Target: rubrerythrin, with the sequence MKFKGSKTEKCLLAAFAGESQARNRYTFFASVAKKEGYEQISAIFQKTADEEKEHGKLFFKQLKGGAAEIVAAYPAGMIGTTRDNLLAAAEGEKHEWDTLYPDFAGVAEEEGFTEIAHLFRQVATVEAHHEQRYRKLLAAMVQGTVFARDTPTLWYCRNCGHVHEGREAPEKCQVCDHPQAYFELFCENY

Starting minibinder: GIEIRGDLTSEQFLELMASVGSPLPPDEDEEDPENLEIRIIAKFEDPDDPDEAEALYDEVWSR

Structure prediction before any mutation:
């Protein structure tokens, strides 16, 4: 099968456009989260935006040179509260991993582009993690547990590194005076 | 909706995609959010060499 003009080429261009859109949206969601007092959630939106940027690069690199035509449409979406944005992000990630990229992988497989089909399937597994990430943050907001837990817990100040033990993150860091917005659960990932 | 049309170099296309943001929240009374859509209809010249494509991508997205 010839790649130029294939359905697979169109799938790659659509995926690239979608990843670019998602990356940009998540930077705006990060800005809202910061303004609303959720510095960790803001950082997580930024990190996820960087991951979508990498996905865009992976798809862009599959193009085989020469002239290409993109015809893509996607909802502009609304920027709402952080709670609204977490839900919108989770729903978009779910659509990508459970429908869009499996369908694109199927098209690529049918046309004999097995490496590209594999790429779509691999990226889909990452998008499933993105959905889970956003839904866990959304659940914390709905349950009122972003800054409070049922048992004494270690709270880490993202600004200065102070660690506070308690059921609630402090309203203000006792070391640097930064507000509660800067606290997250203390976790060592090494 | 918003429609973007053009014949672009690879660099111009990447710049477009790196700069296309989410729309501002609509006025409560003025727009139907369900009808806000971005459509991109463009032709561009993709680099033949995957290493050149990656280098251009990285350069544009680092701006």
């Amino acid at each position: 099968m010839k790649f130029k003009g294939s359905k697979t080429e169109k799938c790659l261009l659509a995926a690239f456009a979608g990843e670019s859109q998602a990356r940009n949206r998540y930077t705006f969601f990060a800005s809202v989260a910061k303004k609303e007092g959720y510095e960790q959630i803001s950082a997580i939106f930024q990190k996820t935006a960087d991951e979508e940027k990498e996905h865009g690069k992976l798809f862009f690199k599959q193009l085989k040179g020469g002239a290409a035509e993109i015809v893509a449409a996607y909802p502009a979406g609304m920027i709402g509260t952080t709670r609204d944005n977490l839900l919108a992000a989770a729903e978009g990630e779910k659509h990508e991993w459970d429908t869009l990229y499996p369908d694109f992988a199927g098209v690529a497989e049918e046309e004999g582009f097995t490496e590209i089909a594999h790429l779509f399937r691999q990226v889909a597994t990452v998008e499933a993690h993105h959905e889970q990430r956003y839904r866990k943050l959304l659940a914390a907001m709905v349950q009122g547990t972003v800054f409070a837990r049922d048992t004494p817990t270690l709270w880490y100040c993202r600004n200065c590194g102070h660690v506070h033990e308690g059921r609630e993150a402090p309203e203000k860091c006792q070391v640097c005076d930064h507000p509660q917005a800067y606290f997250e659960l203390f976790c060592e990932n090494y | 909706g918003i429609e973007i049309r053009g014949d672009l170099t690879s660099e111009q296309f990447l710049e477009l995609m790196a700069s296309v943001g989410s729309p501002l929240p609509p006025d409560e009374d003025e727009e139907d959010p369900e009808n806000l859509e971005i459509r991109i209809i463009a032709k561009f010249e993709d680099p033949d060499d995957p290493d050149e494509a990656e280098a251009l991508y990285d350069e544009v997205w680092s701006r």

All the complexes described here are computer models, and every binding outcome is predicted from them rather than measured.

## Design 1: Tyr57

What happens on changing the binder's tyrosine 57 to phenylalanine, in its second helix?

Prediction: The design outperforms the starting binder in silico and becomes the template, the base for further edits. Tyr57 lies against target Phe16, Lys53, Gly56, Lys57 and Phe60, hydrogen bonding to both lysines' backbones. Phe57 gives up those bonds and the Gly56 contact, while the backbone of binder Trp61 gains a bond to target Lys53. This largely nonpolar site appears to need the ring more than the hydroxyl.

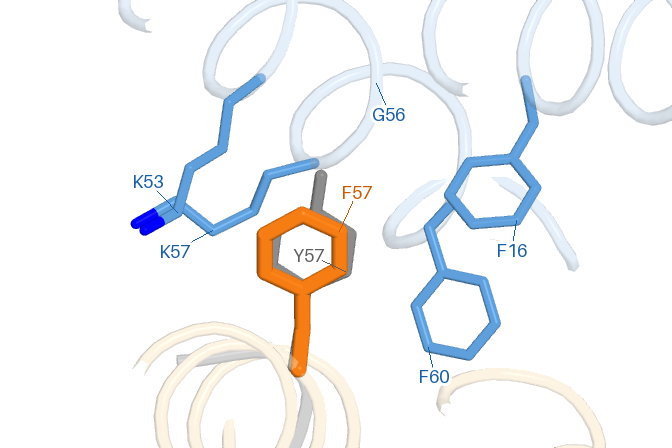
Binder tyrosine 57 (gray) to phenylalanine (orange), with target Phe16, Lys53, Gly56, Lys57 and Phe60 in blue. Dashes in these pictures mark polar contacts in a single prediction; only those that persist from model to model count as bonds in the text.

## Design 2: Phe44

How does editing phenylalanine 44 to leucine, in the binder's second strand, turn out?

Prediction: It is strongly disfavored by the calculation, and Phe44 stays. Phe44 touches target Leu13 and Ala68 and pairs its backbone with that of Ala68. The leucine version yields no reliable model of the complex, so its contacts are unknown; perhaps the smaller side chain cannot anchor this end of the strand.

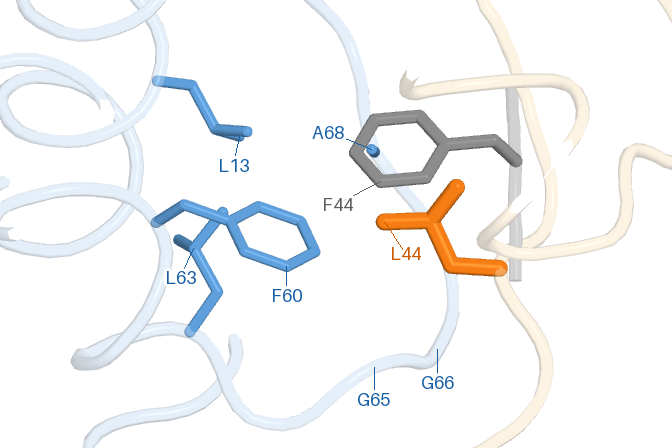
Binder phenylalanine 44 to leucine, with target residues including Leu13, Phe60, Leu63 and Ala68.

## Design 3: Ala53

What follows from changing alanine 53 to phenylalanine in the binder's second helix?

Prediction: This design comes out far behind the template and is dropped. Ala53 rests its methyl group on target Phe60. With phenylalanine, the binder cannot be placed with confidence, which suggests there is too little room for a ring.

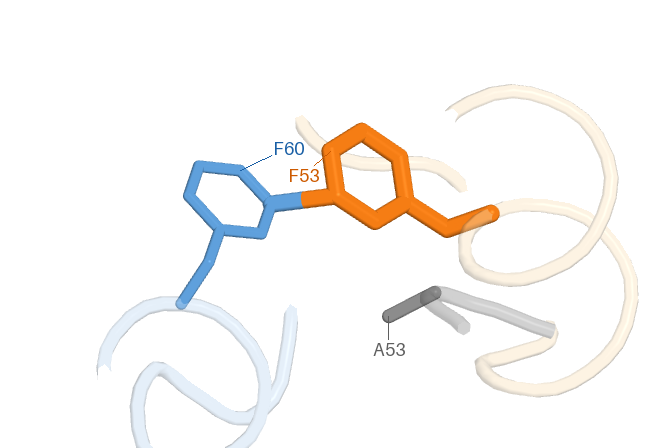
Binder alanine 53 to phenylalanine, beside target Phe60.

## Design 4: Lys43

In the binder's second strand, what is the effect of lysine 43 to tryptophan?

Prediction: The result is inferior by the score, so Lys43 remains. Both side chains contact target Glu69, and binder Phe57 picks up target Gly56. Lysine's positive charge may suit the acidic glutamate better than a neutral ring does, although no salt bridge is modeled.

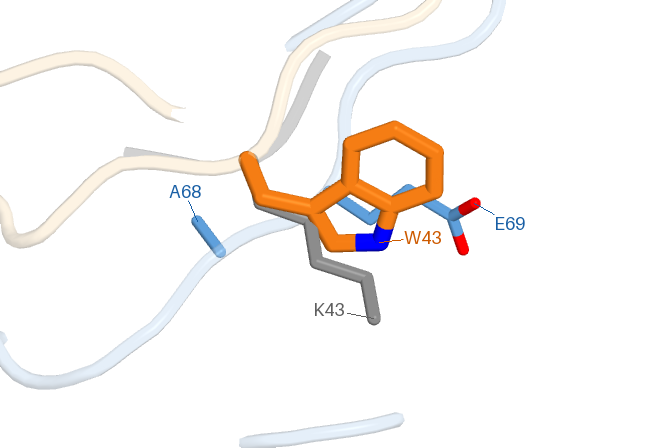
Binder lysine 43 to tryptophan, with target Ala68 and Glu69.

## Design 5: Val20

What does valine 20 to leucine do in the loop after the binder's first helix?

Prediction: The design is expected to be a stronger binder and becomes the template. Val20 touches target Gln21, and its backbone bonds to target Asn24. Leu20 keeps both interactions and also reaches target Ala17 and Ser20, so its extra length plausibly covers more of that helix. Among other shifts, binder Met17 gains contact with target Ile70 but loses its own bond to Asn24.

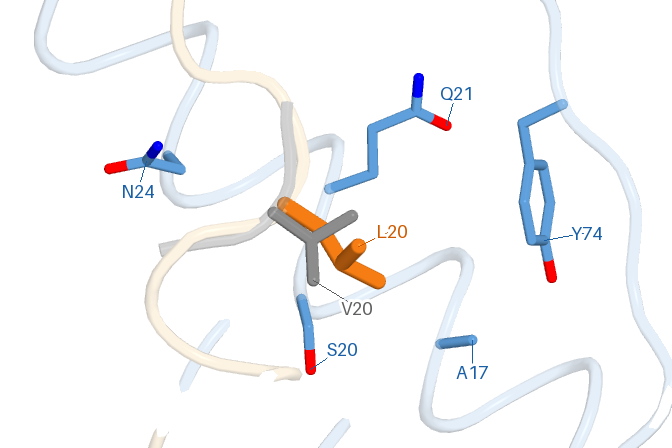
Binder valine 20 to leucine, with target Ala17, Ser20, Gln21, Asn24 and Tyr74.

## Design 6: Ile38

How does the binder fare with isoleucine 38 to alanine in its second strand?

Prediction: It underperforms by a wide margin in silico, leaving the template unchanged. Ile38 pairs backbones with target Tyr74 and leans on target Ala76. No trustworthy arrangement emerges for the alanine version. Since alanine could make the same backbone bond, the branched side chain probably helps hold the strand in position.

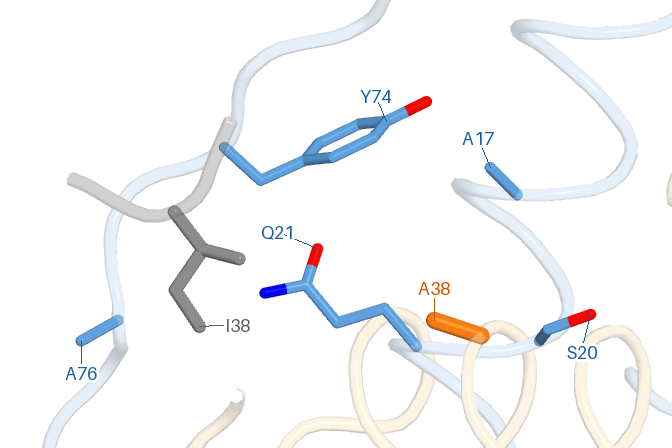
Binder isoleucine 38 to alanine, overlaid on the template's pose, with target Ala17, Ser20, Gln21, Tyr74 and Ala76.

## Design 7: Trp61

What comes of editing tryptophan 61 to phenylalanine, late in the binder's second helix?

Prediction: The calculation favors the edit, which joins the template. Both rings contact target Phe16, Ser20, Arg23 and Lys53, while the residue's backbone hydrogen bond moves from Lys53 to Arg23. Binder Phe13 loses target Phe60, and binder Leu20 loses target Ser20. The smaller ring may fit more easily, but the contacts do not clearly explain the gain.

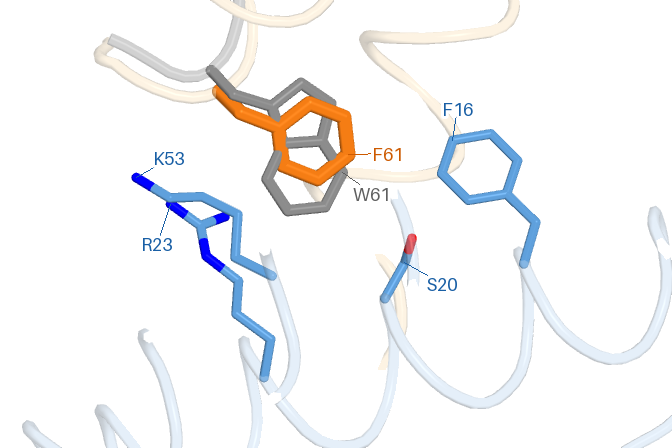
Binder tryptophan 61 to phenylalanine, with target Phe16, Ser20, Arg23 and Lys53.

## Design 8: Ile38

With Phe61 now in the binder, what does isoleucine 38 to alanine do?

Prediction: The design is again far inferior by the score, and Ile38 is kept. In this template it touches both Tyr74 and Ala76 of the target and still bonds to the Tyr74 backbone. Alanine once more leaves the binder's placement uncertain, supporting the idea that this position needs nonpolar bulk.

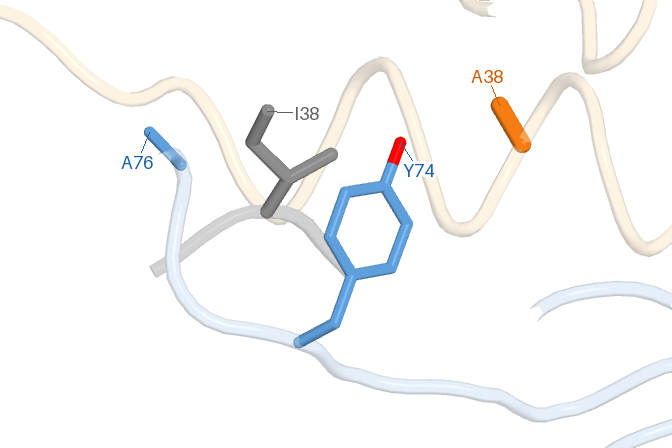
Binder isoleucine 38 to alanine, overlaid on the template's pose, with target Tyr74 and Ala76.

## Design 9: Met17

What is the outcome of methionine 17 to phenylalanine in the binder's first helix?

Prediction: A much weaker binder is expected, so Met17 stays. The ring retains methionine's contacts with target Phe16, Ala17 and Ile70 and adds Ser20, while its backbone bonds to target Asn24. However, binder Leu20 loses target Ala17 and Gln21, and binder Phe61 loses target Ser20. A rigid ring may displace neighbors that flexible methionine accommodates.

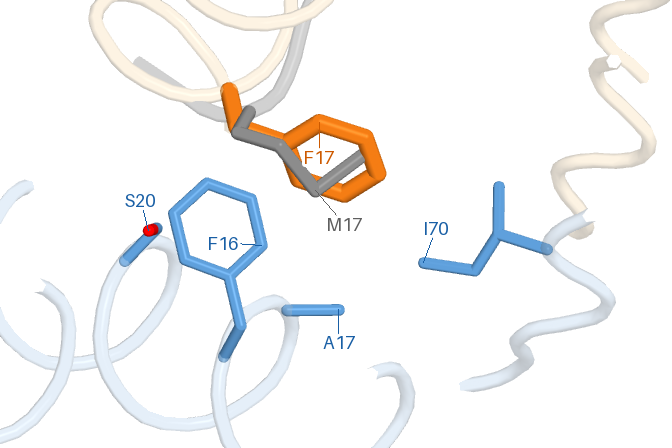
Binder methionine 17 to phenylalanine, with target Phe16, Ala17, Ser20 and Ile70.

## Design 10: Asp46

In the loop after the binder's second strand, how does aspartate 46 to alanine compare?

Prediction: It comes out about level with the template and is not adopted. Ala46 preserves the contacts with target Leu63 and Gly65 and the backbone pairing with Gly66, but loses aspartate's hydrogen bond to the Gly65 backbone. Gains and losses elsewhere may balance, and the carboxylate seems dispensable.

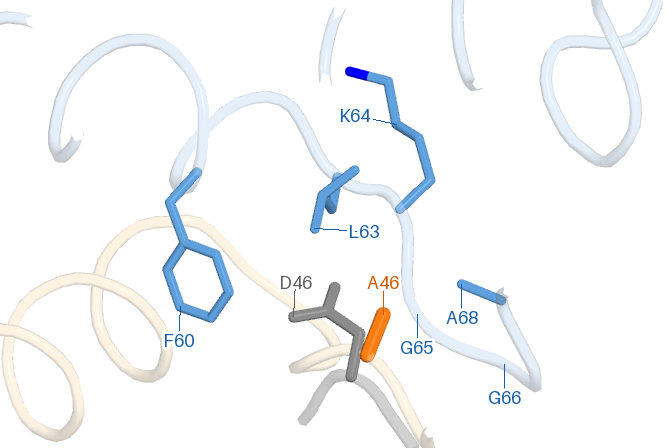
Binder aspartate 46 to alanine, with target residues including Phe60, Leu63, Gly65 and Gly66.

## Design 11: Ala42

Where does changing alanine 42 to phenylalanine, in the second strand, leave the binder?

Prediction: It falls far behind in the prediction, and the template keeps Ala42. Alanine pairs its backbone with target Ile70. Phe42 touches target Ala68 and Ile70, but its backbone bonds to Ala68 instead. That shift of two residues suggests the ring pushes the paired strands out of register.

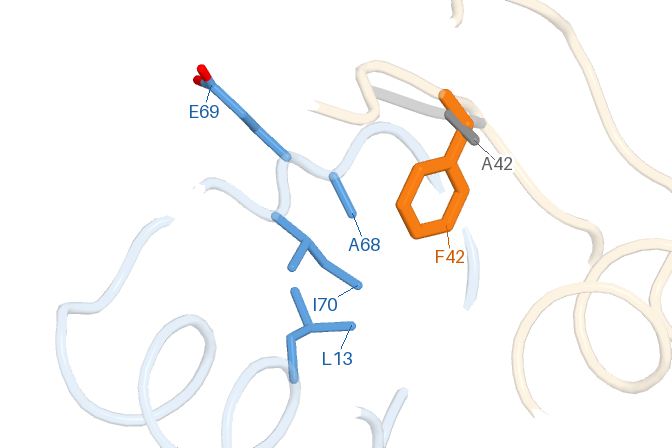
Binder alanine 42 to phenylalanine, with the old binder overlaid on the new pose, beside target Leu13, Ala68, Glu69 and Ile70.

## Design 12: Phe61

What happens with phenylalanine 61 to tyrosine in the binder's second helix?

Prediction: Tyrosine underperforms in silico and is not carried forward. It adds a hydrogen bond to target Ser20 and keeps the backbone bond to target Arg23, but no longer packs against that arginine. Binder Phe13 also loses target Ile70. As tryptophan trails phenylalanine too, the site seems to prefer a compact, wholly nonpolar ring.

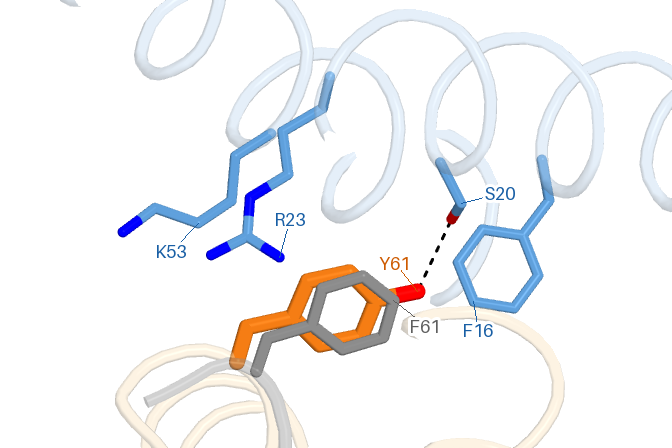
Binder phenylalanine 61 to tyrosine, with target Phe16, Ser20, Arg23 and Lys53.

## Design 13: Glu34

How does glutamate 34 to phenylalanine, in the loop before the binder's second strand, affect the design?

Prediction: The edit is disfavored by the calculation and set aside. Glu34 only grazes target Met78, and Phe34 merely brushes target Tyr74 and Pro75, while binder Leu20 loses its contact with Tyr74. The ring probably stays exposed to water, where a charged residue is better suited.

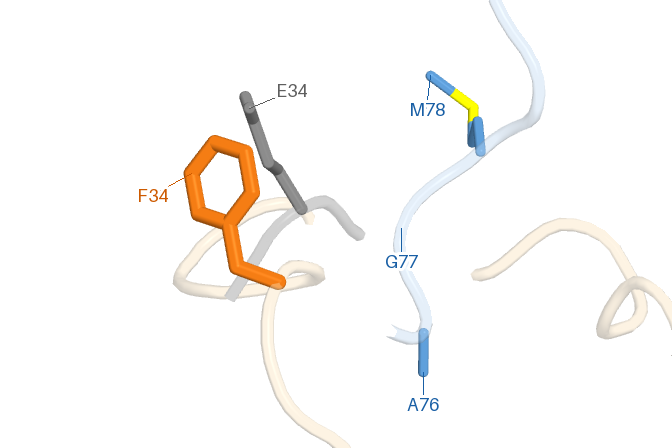
Binder glutamate 34 to phenylalanine, with target Ala76, Gly77 and Met78.

## Design 14: Ala18

What results from alanine 18 to threonine in the binder's first helix?

Prediction: The template is superior by the score and stands. Ala18 makes only glancing contact with target Arg23 and Asn24. Thr18 gains a backbone hydrogen bond to Asn24, but binder Met17 loses target Ile70 and binder Ala53 loses target Phe60. Threonine branches close to the backbone, which may unsettle the helix and its packing.

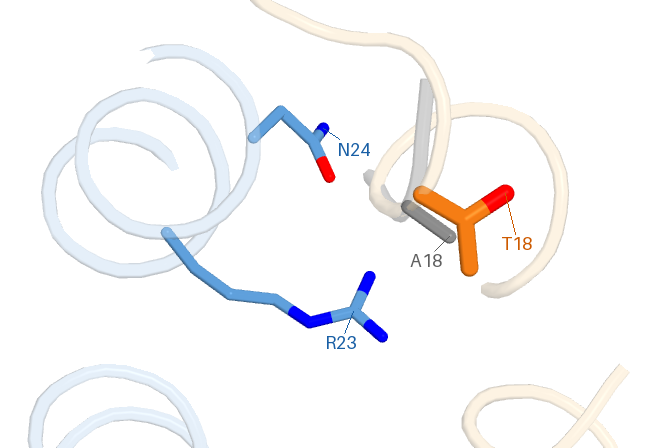
Binder alanine 18 to threonine, with target Arg23 and Asn24.

## Design 15: Leu20

Back in the loop after the binder's first helix, what does leucine 20 to isoleucine do?

Prediction: The two designs roughly tie in silico, and Leu20 is retained. Both residues touch target Ala17, Gln21 and Tyr74 and bond through their backbones to target Asn24. Ile20 gains target Ser20 as binder Phe61 loses it. These equally sized side chains appear to do much the same job.

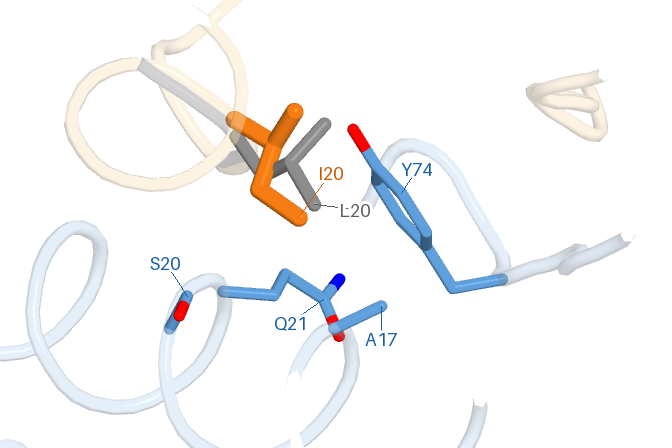
Binder leucine 20 to isoleucine, with target Ala17, Ser20, Gln21 and Tyr74.

## Design 16: Asp46

How does aspartate 46 to leucine, in the loop after the binder's second strand, turn out?

Prediction: This design comes out ahead and becomes the template. Leu46 gives up the contact and hydrogen bond with target Gly65, keeps target Leu63 and the backbone pairing with Gly66, and newly reaches target Phe60. Because alanine makes little difference here, the gain likely comes from added nonpolar packing rather than from removing the charge.

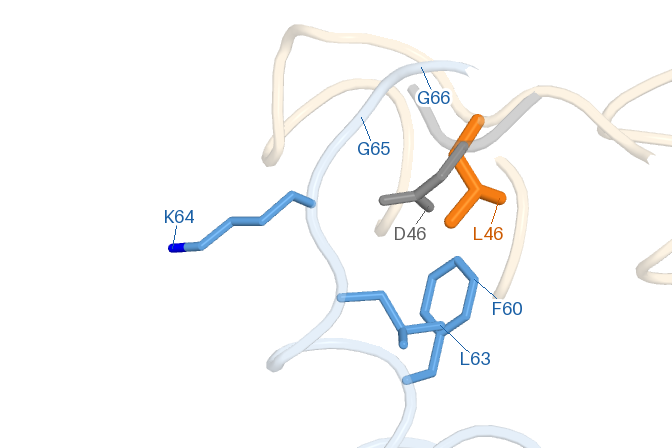
Binder aspartate 46 to leucine, with target Phe60, Leu63, Lys64, Gly65 and Gly66.

## What the predictions favor

Design 16 is the best overall, combining tyrosine 57 to phenylalanine, valine 20 to leucine, tryptophan 61 to phenylalanine and aspartate 46 to leucine. It far outperforms the starting binder in silico, and its interface is modeled with confidence.

Final sequence: GIEIRGDLTSEQFLELMASLGSPLPPDEDEEDPENLEIRIIAKFELPDDPDEAEALFDEVFSR

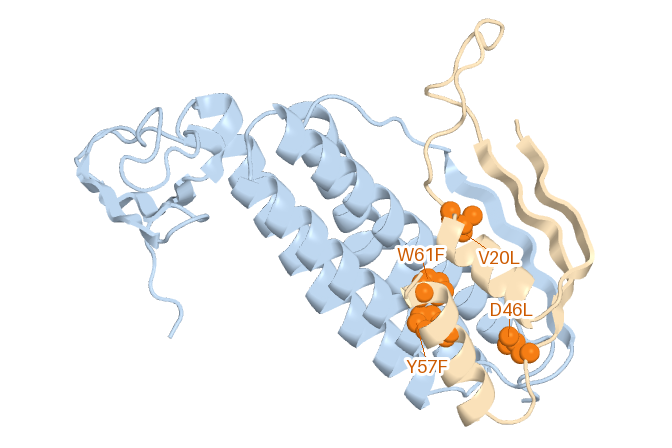
The final complex, with the target in pale blue, the binder in pale orange and the side chains that differ from the start as orange spheres.

The predictions favor a binder whose residues 36 to 46 pair backbones with the target from Ala76 back to Gly66. Along that stretch, they prefer bulky nonpolar side chains at binder Ile38 and Phe44, a small one at Ala42, and lysine over tryptophan at 43.

Against the target's helices, they favor closely fitted nonpolar groups: plain phenyl rings at binder positions 57 and 61 beside target Phe16, flexible methionine at 17, leucine or isoleucine at 20, and leucine at 46 with alanine at 53 against target Phe60. Binder Glu54 and Asp58 add salt bridges to target Lys57, and Glu54 another to target Lys61, though no edit tests them.

The calculations argue against trimming binder positions 38 or 44, placing large rings at 17, 34, 42 or 53, and introducing threonine at 18. They also disfavor ring hydroxyls at 57 and 61, even though these make extra hydrogen bonds.